Designing a nanobody against a LysR family regulator from Nocardioides

How does a binder grip a surface where oily and charged side chains lie close together? Nonpolar groups gain from being covered, while charged groups give up their water only at a cost. That is the problem posed by this site on a LysR family transcriptional regulator from Nocardioides, where valines and leucines sit among arginines and glutamates, on helices, loops and a strand running from R65 to L68.

The target sequence, possibly one domain of the protein: MTPPLTGARLSVSLAEIAAFIALVEHGGFTVAARELHLSQPGFSGRISRLERALGVRLVDRGVRRLTLTAEGRAFLPRARQIIESYAAGASVANG

The starting binder, a nanobody of 123 residues: QVQLVESGGGLVQAGGSLRLSCAASGATDRMKNITWFRQAPGKEREFVAAVVWRSGSTTYLPSVKGRFTISRDNAKNTVYLQMSSLKPEDTAVYYCGGAFTDPNDPYTFDYYWGQGTQVTVSS

Modelled complex:
């Protein structure tokens, strides 16, 4: 990605990106928050901060349903690549 | 259709044990997690324990950790909640809930709930 983005988007944490991945991997807010050892408001806050930084909504939450938005579906593979690249880089750099 | 059916509730003395069951049917190949919640009279529904189906990872409400154990039997598509050292404050209707992926959209999760089973812990 070329760097056309402002500093606000550069301030997104890996933890916020990881929260979005966990939401999808664990099937919802309640279990994902527990897996990351967060309260549900704290977990929801990470998702909200990520959405604010990106300027889009990533998820639509209904009473008995959760769906990724078009933007969420597009971002998910990139979110995974970001986390994978960080893990790979951290592993190599320390070796 | 997805159905979740709880059983195993009842009346027990403080310090006693009960084992709750949650039998899942319909689309069990799309199950992401099974979660136990409880609701005492006049209170909001409270998370108790969950298991993530693929990994087997478990999580617990802090006040029940060490006393309750969630487990699963993949062959029977059943999740258990073993409750030990029961206290009067554990009295509630226990609900089993589950998240399942939509068969036509892997990015959509549908949530289902059982009808609940009553657990009463007397002093």
């Amino acid at each position: 990605m070329t760097p056309p983005l402002t500093g606000a988007r550069l301030s997104v944490s890996l933890a916020e990106i990881a929260a979005f991945i966990a939401l999808v991997e664990h099937g919802g807010f309640t279990v994902a928050a527990r897996e990351l050892h967060l309260s549900q408001p704290g977990f929801s806050g990470r998702i909200s901060r990520l959405e604010r930084a990106l300027g889009v909504r990533l998820v639509d939450r209904g009473v008995r349903r959760l769906t990724l938005t078009a933007e969420g579906r597009a971002f998910l593979p990139r979110a995974r690549q970001i986390i994978e690249s960080y893990a790979a880089g951290a592993s190599v750099a320390n070796g | 259709q997805v159905q979740l059916v709880e059983s195993g509730g009842g009346l027990v003395q403080a310090g006693g044990s009960l084992r709750l069951s949650c039998a899942a049917s319909g689309a069990t190949d799309r199950m992401k997690n099974i979660t136990w919640f409880r609701q005492a009279p006049g209170k909001e529904r409270e998370f108790v324990a969950a298991v993530v189906w693929r990994s087997g990872s478990t999580t617990y409400l802090p006040s029940v950790k060490g006393r309750f154990t969630i487990s699963r039997d993949n062959a029977k598509n059943t999740v258990y909640l073993q409750m030990s050292s029961l206290k009067p404050e554990d009295t509630a209707v226990y609900y089993c809930g589950g998240a399942f992926t939509d068969p036509n959209d892997p990015y959509t999760f549908d949530y289902y709930w059982g009808q609940g089973t009553q657990v009463t812990v007397s002093s």

Numbering runs sequentially along each chain, not by an antibody scheme. Every structure here is computed, and each change in binding reflects a model's score for the predicted interface, not a measurement. Each step makes one mutation in the parent, meaning the best design so far.

What happens with F to R at position 109, in the binder's CDR3 loop? Result: the variant is far inferior by the score. In the parent, F109 rests against the target's V24, G27 and L66, and its backbone hydrogen bonds to that of L66. With arginine, the model cannot place the binder reliably. A charge probably fares badly against this nonpolar patch. The starting design remains the parent.

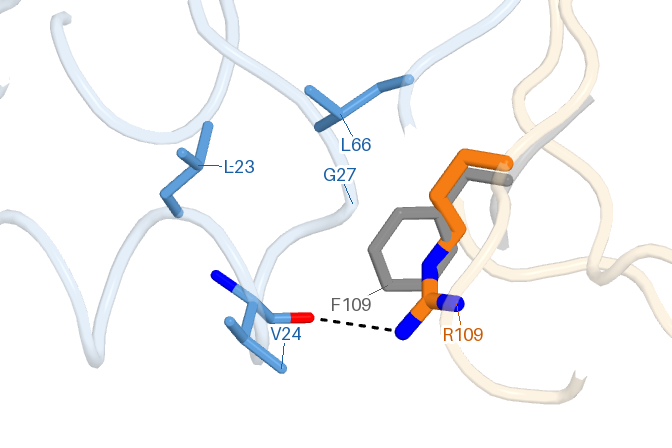
F to R at position 109 beside target L23, V24, G27 and L66, with the old side chain gray, the new one orange and the target's residues blue. The close-ups each come from a single predicted structure, whose polar contacts are dashed; a bond that most other predictions lack is treated as absent in the text.

How does Y to Q at position 107, also in CDR3, fare? Result: it is predicted to diminish binding greatly, and is dropped. Y107 lies against the target's L68, R73 and L76 and makes a backbone hydrogen bond with L68. The glutamine variant has no trustworthy pose. Glutamine could supply the same backbone bond, so the likely loss is the broad ring that covers the leucines.

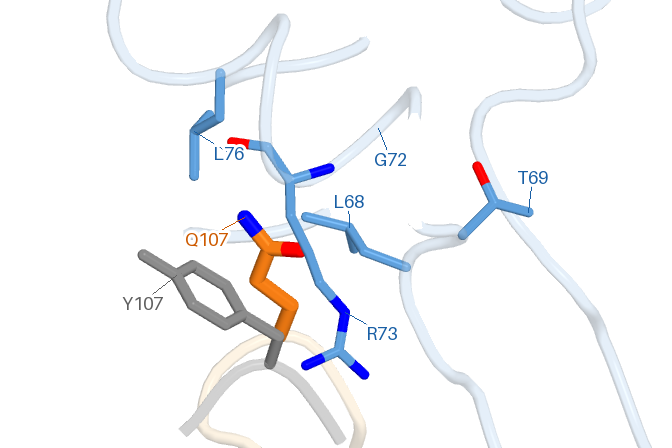
Y to Q at position 107, laid onto the parent's pose, with target L68, T69, G72, R73 and L76.

What about F to G at position 109? Result: by the score, glycine is far inferior, and phenylalanine stays. Again no dependable complex emerges. Glycine brings no charge, yet it leaves nothing to cover the target's V24, G27 and L66, and it makes the loop more flexible. This suggests that the position needs nonpolar bulk.

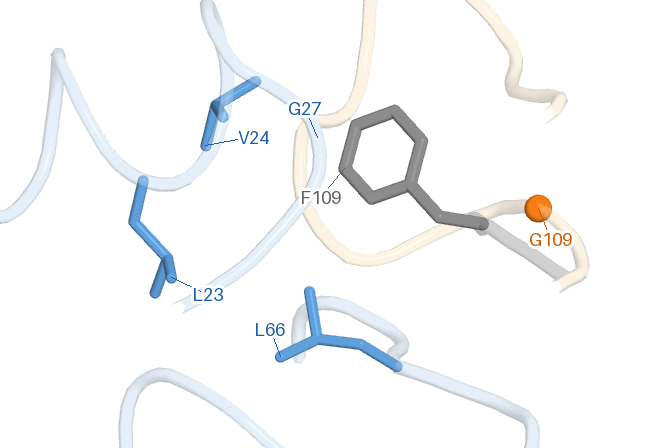
F to G at position 109, laid onto the parent's pose, with target L23, V24, G27 and L66.

What comes of D to S at position 110, the next residue in CDR3? Result: the score is essentially unchanged, so the parent stands. D110 forms a salt bridge with the target's R65, whereas serine only grazes R64 and R65. The bridge seems to contribute little overall, as often happens when water competes for both charges.

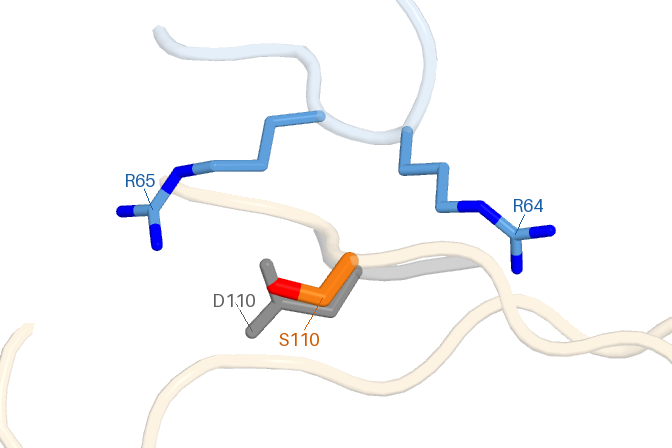
D to S at position 110, with target R64 and R65.

How does the design respond to N to M at position 33, in CDR1? Result: predicted binding is sharply diminished, and the mutation is discarded. N33 hydrogen bonds to the backbone of the target's H26 and touches V31. Methionine yields no reliable pose. It is longer and lacks the amide, so crowding, the missing bond or both may be responsible.

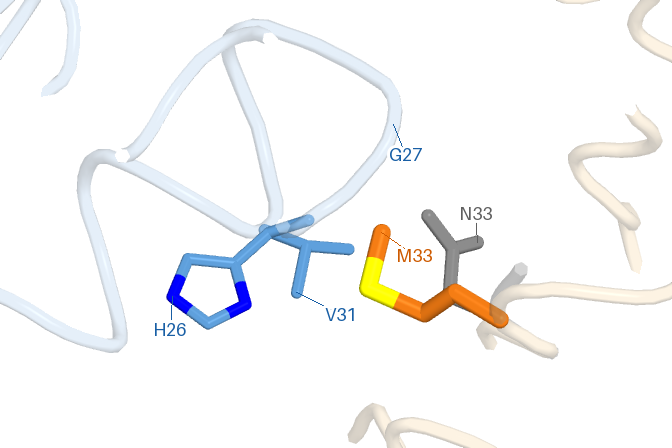
N to M at position 33, laid onto the parent's pose, with target H26, G27 and V31.

And D to N at position 110? Result: this is predicted to boost binding, and the variant becomes the parent. The aspartate's salt bridge to the target's R65 gives way to faint contact with R64 and R65. In this model, the binder's D102 also loses its bridge to R65, and T108 no longer lies against that arginine. These contacts do not explain the gain, and removing the charge is unlikely to be the whole story, since serine does that too.

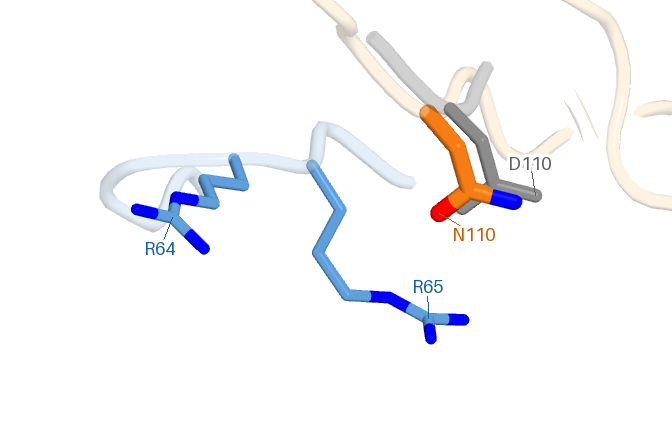
D to N at position 110, with target R64 and R65.

What follows from K to N at position 32, in CDR1? Result: the variant is inferior by the score and is set aside. In the current parent, K32 only brushes the target's V24, E25 and G27, and asparagine is similarly distant from E25, H26 and G27. Elsewhere, the binder's T59 trades packing against E35 for a hydrogen bond to it. Lysine may offer some attraction to E25, but contacts this light leave the cause uncertain.

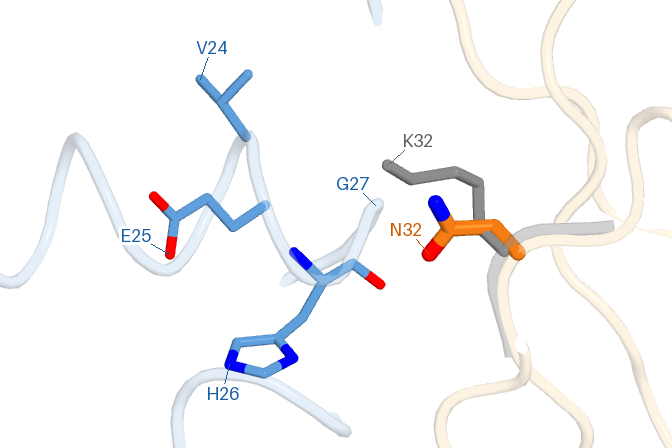
K to N at position 32, with target V24, E25, H26 and G27.

What does N to F at position 33 do? Result: it is predicted to diminish binding severely, so asparagine stays. No convincing pose is found. Like methionine, phenylalanine is larger and cannot reproduce the side-chain hydrogen bond to the backbone of the target's H26. Together, the two suggest a spot suited to a compact polar group, despite the neighboring V31.

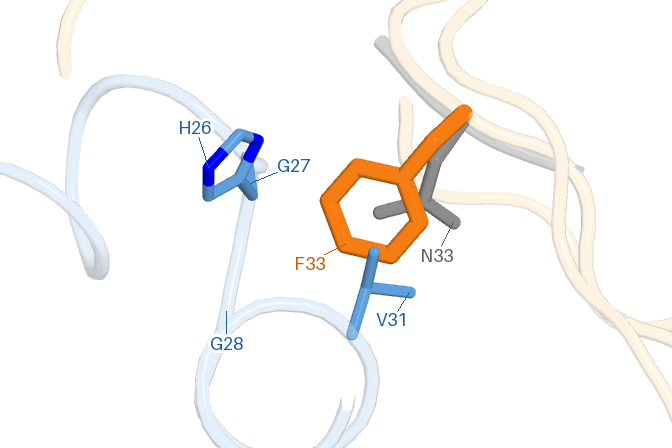
N to F at position 33, laid onto the parent's pose, with target H26, G27, G28 and V31.

How does T to H at position 59, in CDR2, compare with the parent? Result: histidine is superior by the score and is carried forward alongside N110. T59 sits against the target's R34 and E35. H59 keeps both contacts and adds a hydrogen bond to E35, while the binder's S57 loses its own bond to that glutamate. The advantage may come from a ring that can pack and hydrogen bond at once.

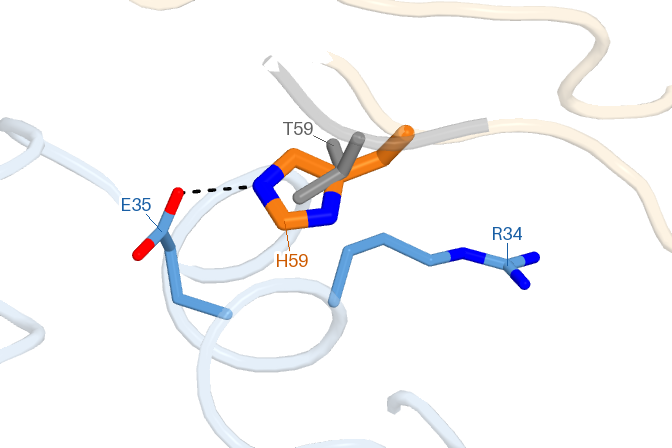
T to H at position 59, with target R34 and E35.

What is the effect of A to D at position 50, also in CDR2? Result: the variant is far inferior by the score, and alanine is retained. A50 makes only glancing contact with the target's V31. Aspartate forms a salt bridge with R34, and the binder's N110 gains a hydrogen bond to R65. However, three packing contacts disappear: binder F47 with target T30, V52 with H26, and Y111 with G27. Accommodating the carboxylate appears to disturb the fit more than the new bridge can repay.

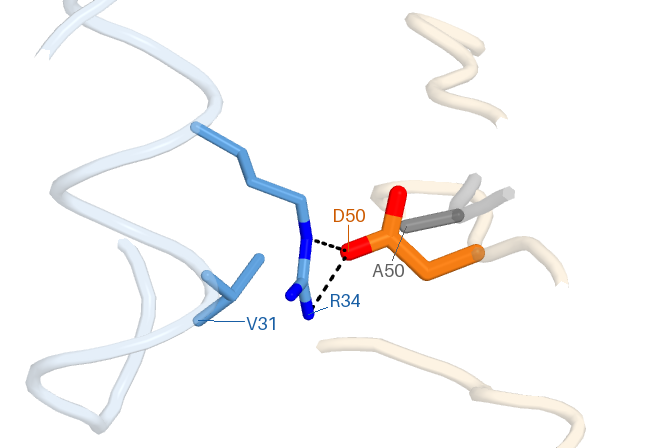
A to D at position 50, with target V31 and R34.

What happens with F to L at position 109? Result: leucine is predicted to diminish binding and is not kept. It preserves the contacts with the target's G27 and L66, including the backbone bond, but no longer reaches V24. The binder's Y111 loses its packing and hydrogen bond to G27, and K32 loses a bond to the E25 backbone. New hydrogen bonds from N33 to the G27 backbone and from N110 to R65 do not make up the difference. Leucine seems to have suitable chemistry but too little surface.

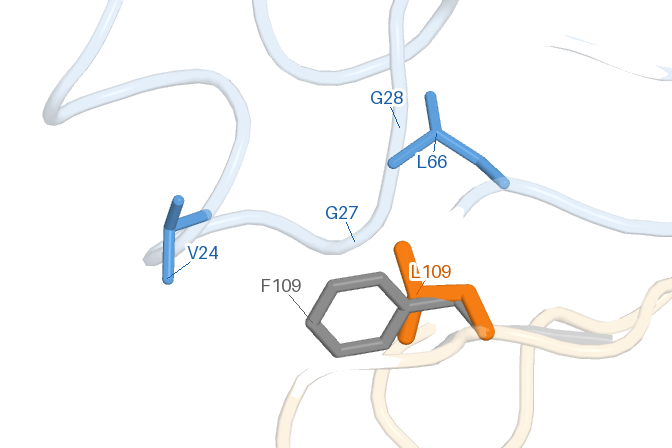
F to L at position 109, with target V24, G27, G28 and L66.

Where does D to N at position 105, in CDR3, lead? Result: by the score it is inferior, and the parent is unchanged. D105 forms a salt bridge with the target's R73, while asparagine loses it and merely skims T67. The two side chains are nearly the same size, so the charge probably matters here. The same swap helps at position 110, a reminder to judge each salt bridge in its own setting.

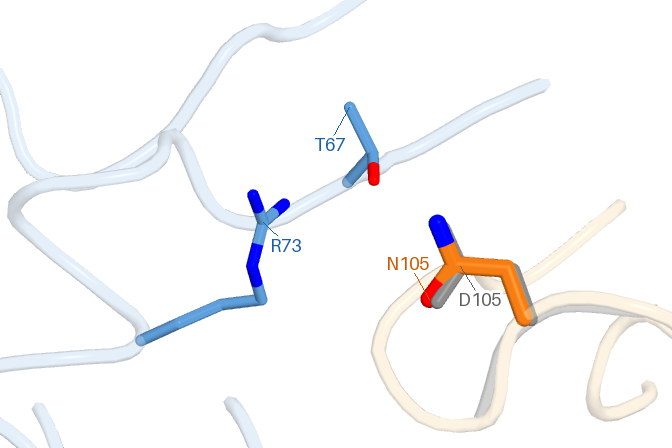
D to N at position 105, with target T67 and R73.

What about F to W at position 109? Result: tryptophan is predicted to boost binding, and it joins H59 and N110 in the new parent. It keeps phenylalanine's contacts with the target's V24, G27 and L66, holds the backbone bond to L66, and also reaches L68. The ranking here runs from tryptophan through phenylalanine and leucine down to glycine and arginine, consistent with a reward for covering more of the patch with nonpolar surface.

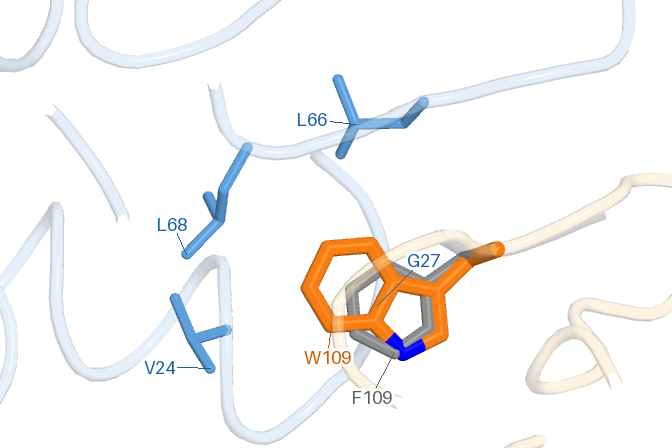
F to W at position 109, with target V24, G27, L66 and L68.

How does Y to Q at position 107 fare in this newer parent? Result: once more it is far inferior by the score, and tyrosine stays. Y107 now contacts the target's V24 as well as L68, R73 and L76, with backbone hydrogen bonds involving T67 and L68. Glutamine again leaves the model without a reliable pose. The larger ring at position 109 apparently cannot stand in for this one.

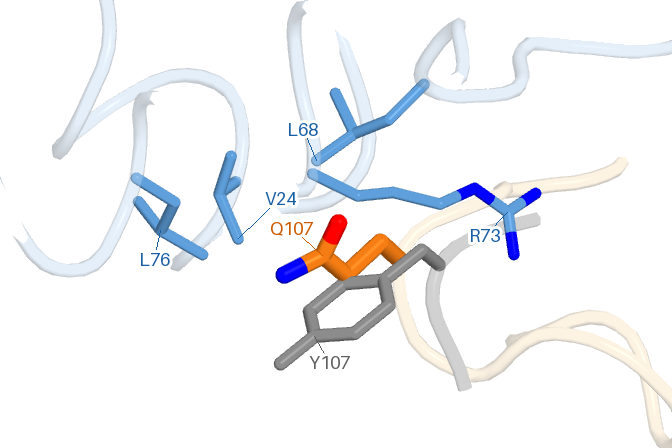
Y to Q at position 107, laid onto the parent's pose, with target V24, L68, R73 and L76.

What comes of N to H at position 110? Result: predicted binding holds about level, and asparagine remains. In this parent, N110 hydrogen bonds to the target's R65, and histidine rests against that arginine instead. Either kind of contact seems acceptable.

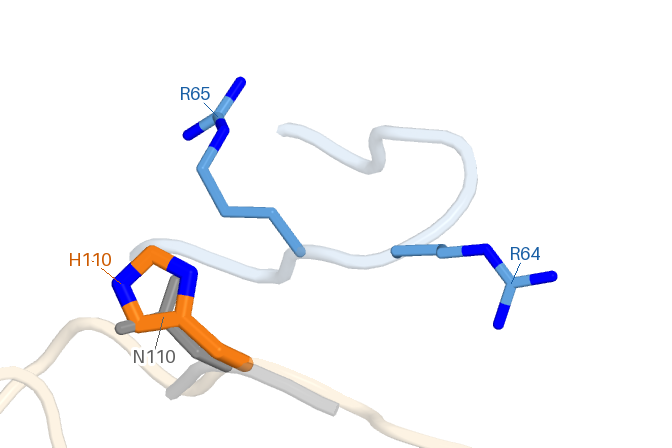
N to H at position 110, with target R64 and R65.

What does D to W at position 102, in CDR3, do? Result: it is predicted to diminish binding substantially and is discarded. D102 has regained its salt bridge with the target's R65 in this parent, and tryptophan replaces that with packing. The binder's K32 also shifts its hydrogen bond from the E25 backbone to that of V24 and gains contact with G27. Since the design improves earlier even as this bridge disappears, the ring's bulk may matter as much as the lost charge.

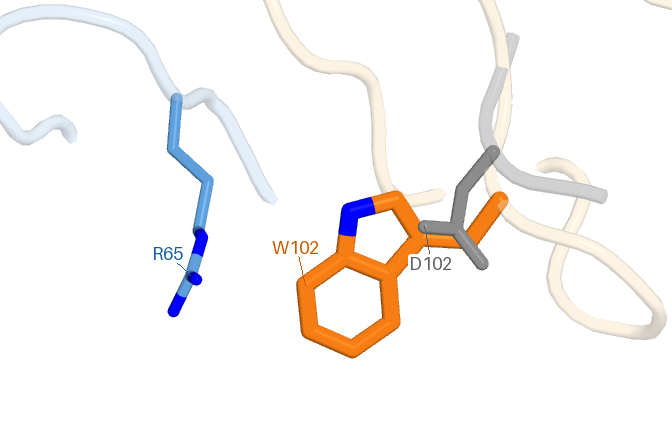
D to W at position 102, with target R65.

The best design overall carries three mutations: T to H at position 59, F to W at position 109, and D to N at position 110. It is far superior to the starting design by the score, and its interface is predicted with confidence.

Its sequence: QVQLVESGGGLVQAGGSLRLSCAASGATDRMKNITWFRQAPGKEREFVAAVVWRSGSTHYLPSVKGRFTISRDNAKNTVYLQMSSLKPEDTAVYYCGGAFTDPNDPYTWNYYWGQGTQVTVSS

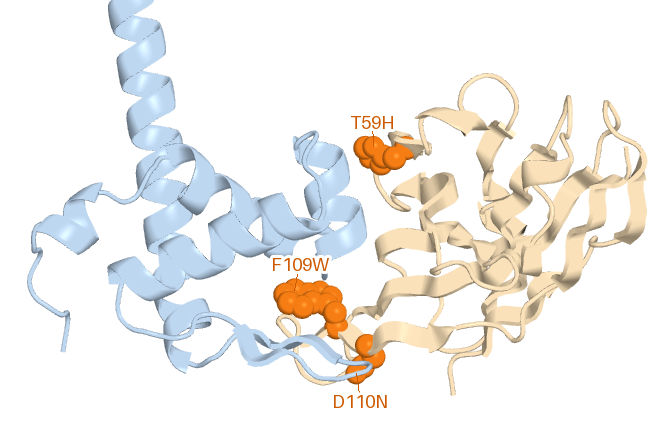
The whole final complex, with the target pale blue, the binder pale orange, and the side chains that differ from the start as orange spheres.

So what does this target want from a binder? The predictions favor large aromatic side chains in CDR3, with tyrosine at 107 and tryptophan at 109 covering the target's V24, G27, L66, L68 and L76. Those two residues and the binder's Y111 also make backbone hydrogen bonds with the target's R64 to L68 stretch. Around that core, the predictions favor a compact hydrogen bond donor at 33 for the H26 backbone, histidine at 59 for E35, and aspartates at 105 and 102 facing R73 and R65. Lysine is preferred to asparagine at 32, and position 110 does best with asparagine or histidine.

The predictions disfavor a small or charged residue at 109, glutamine in place of the ring at 107, large nonpolar groups at 33 or 102, and a carboxylate in place of the small alanine at 50, where a new salt bridge comes at the expense of packing.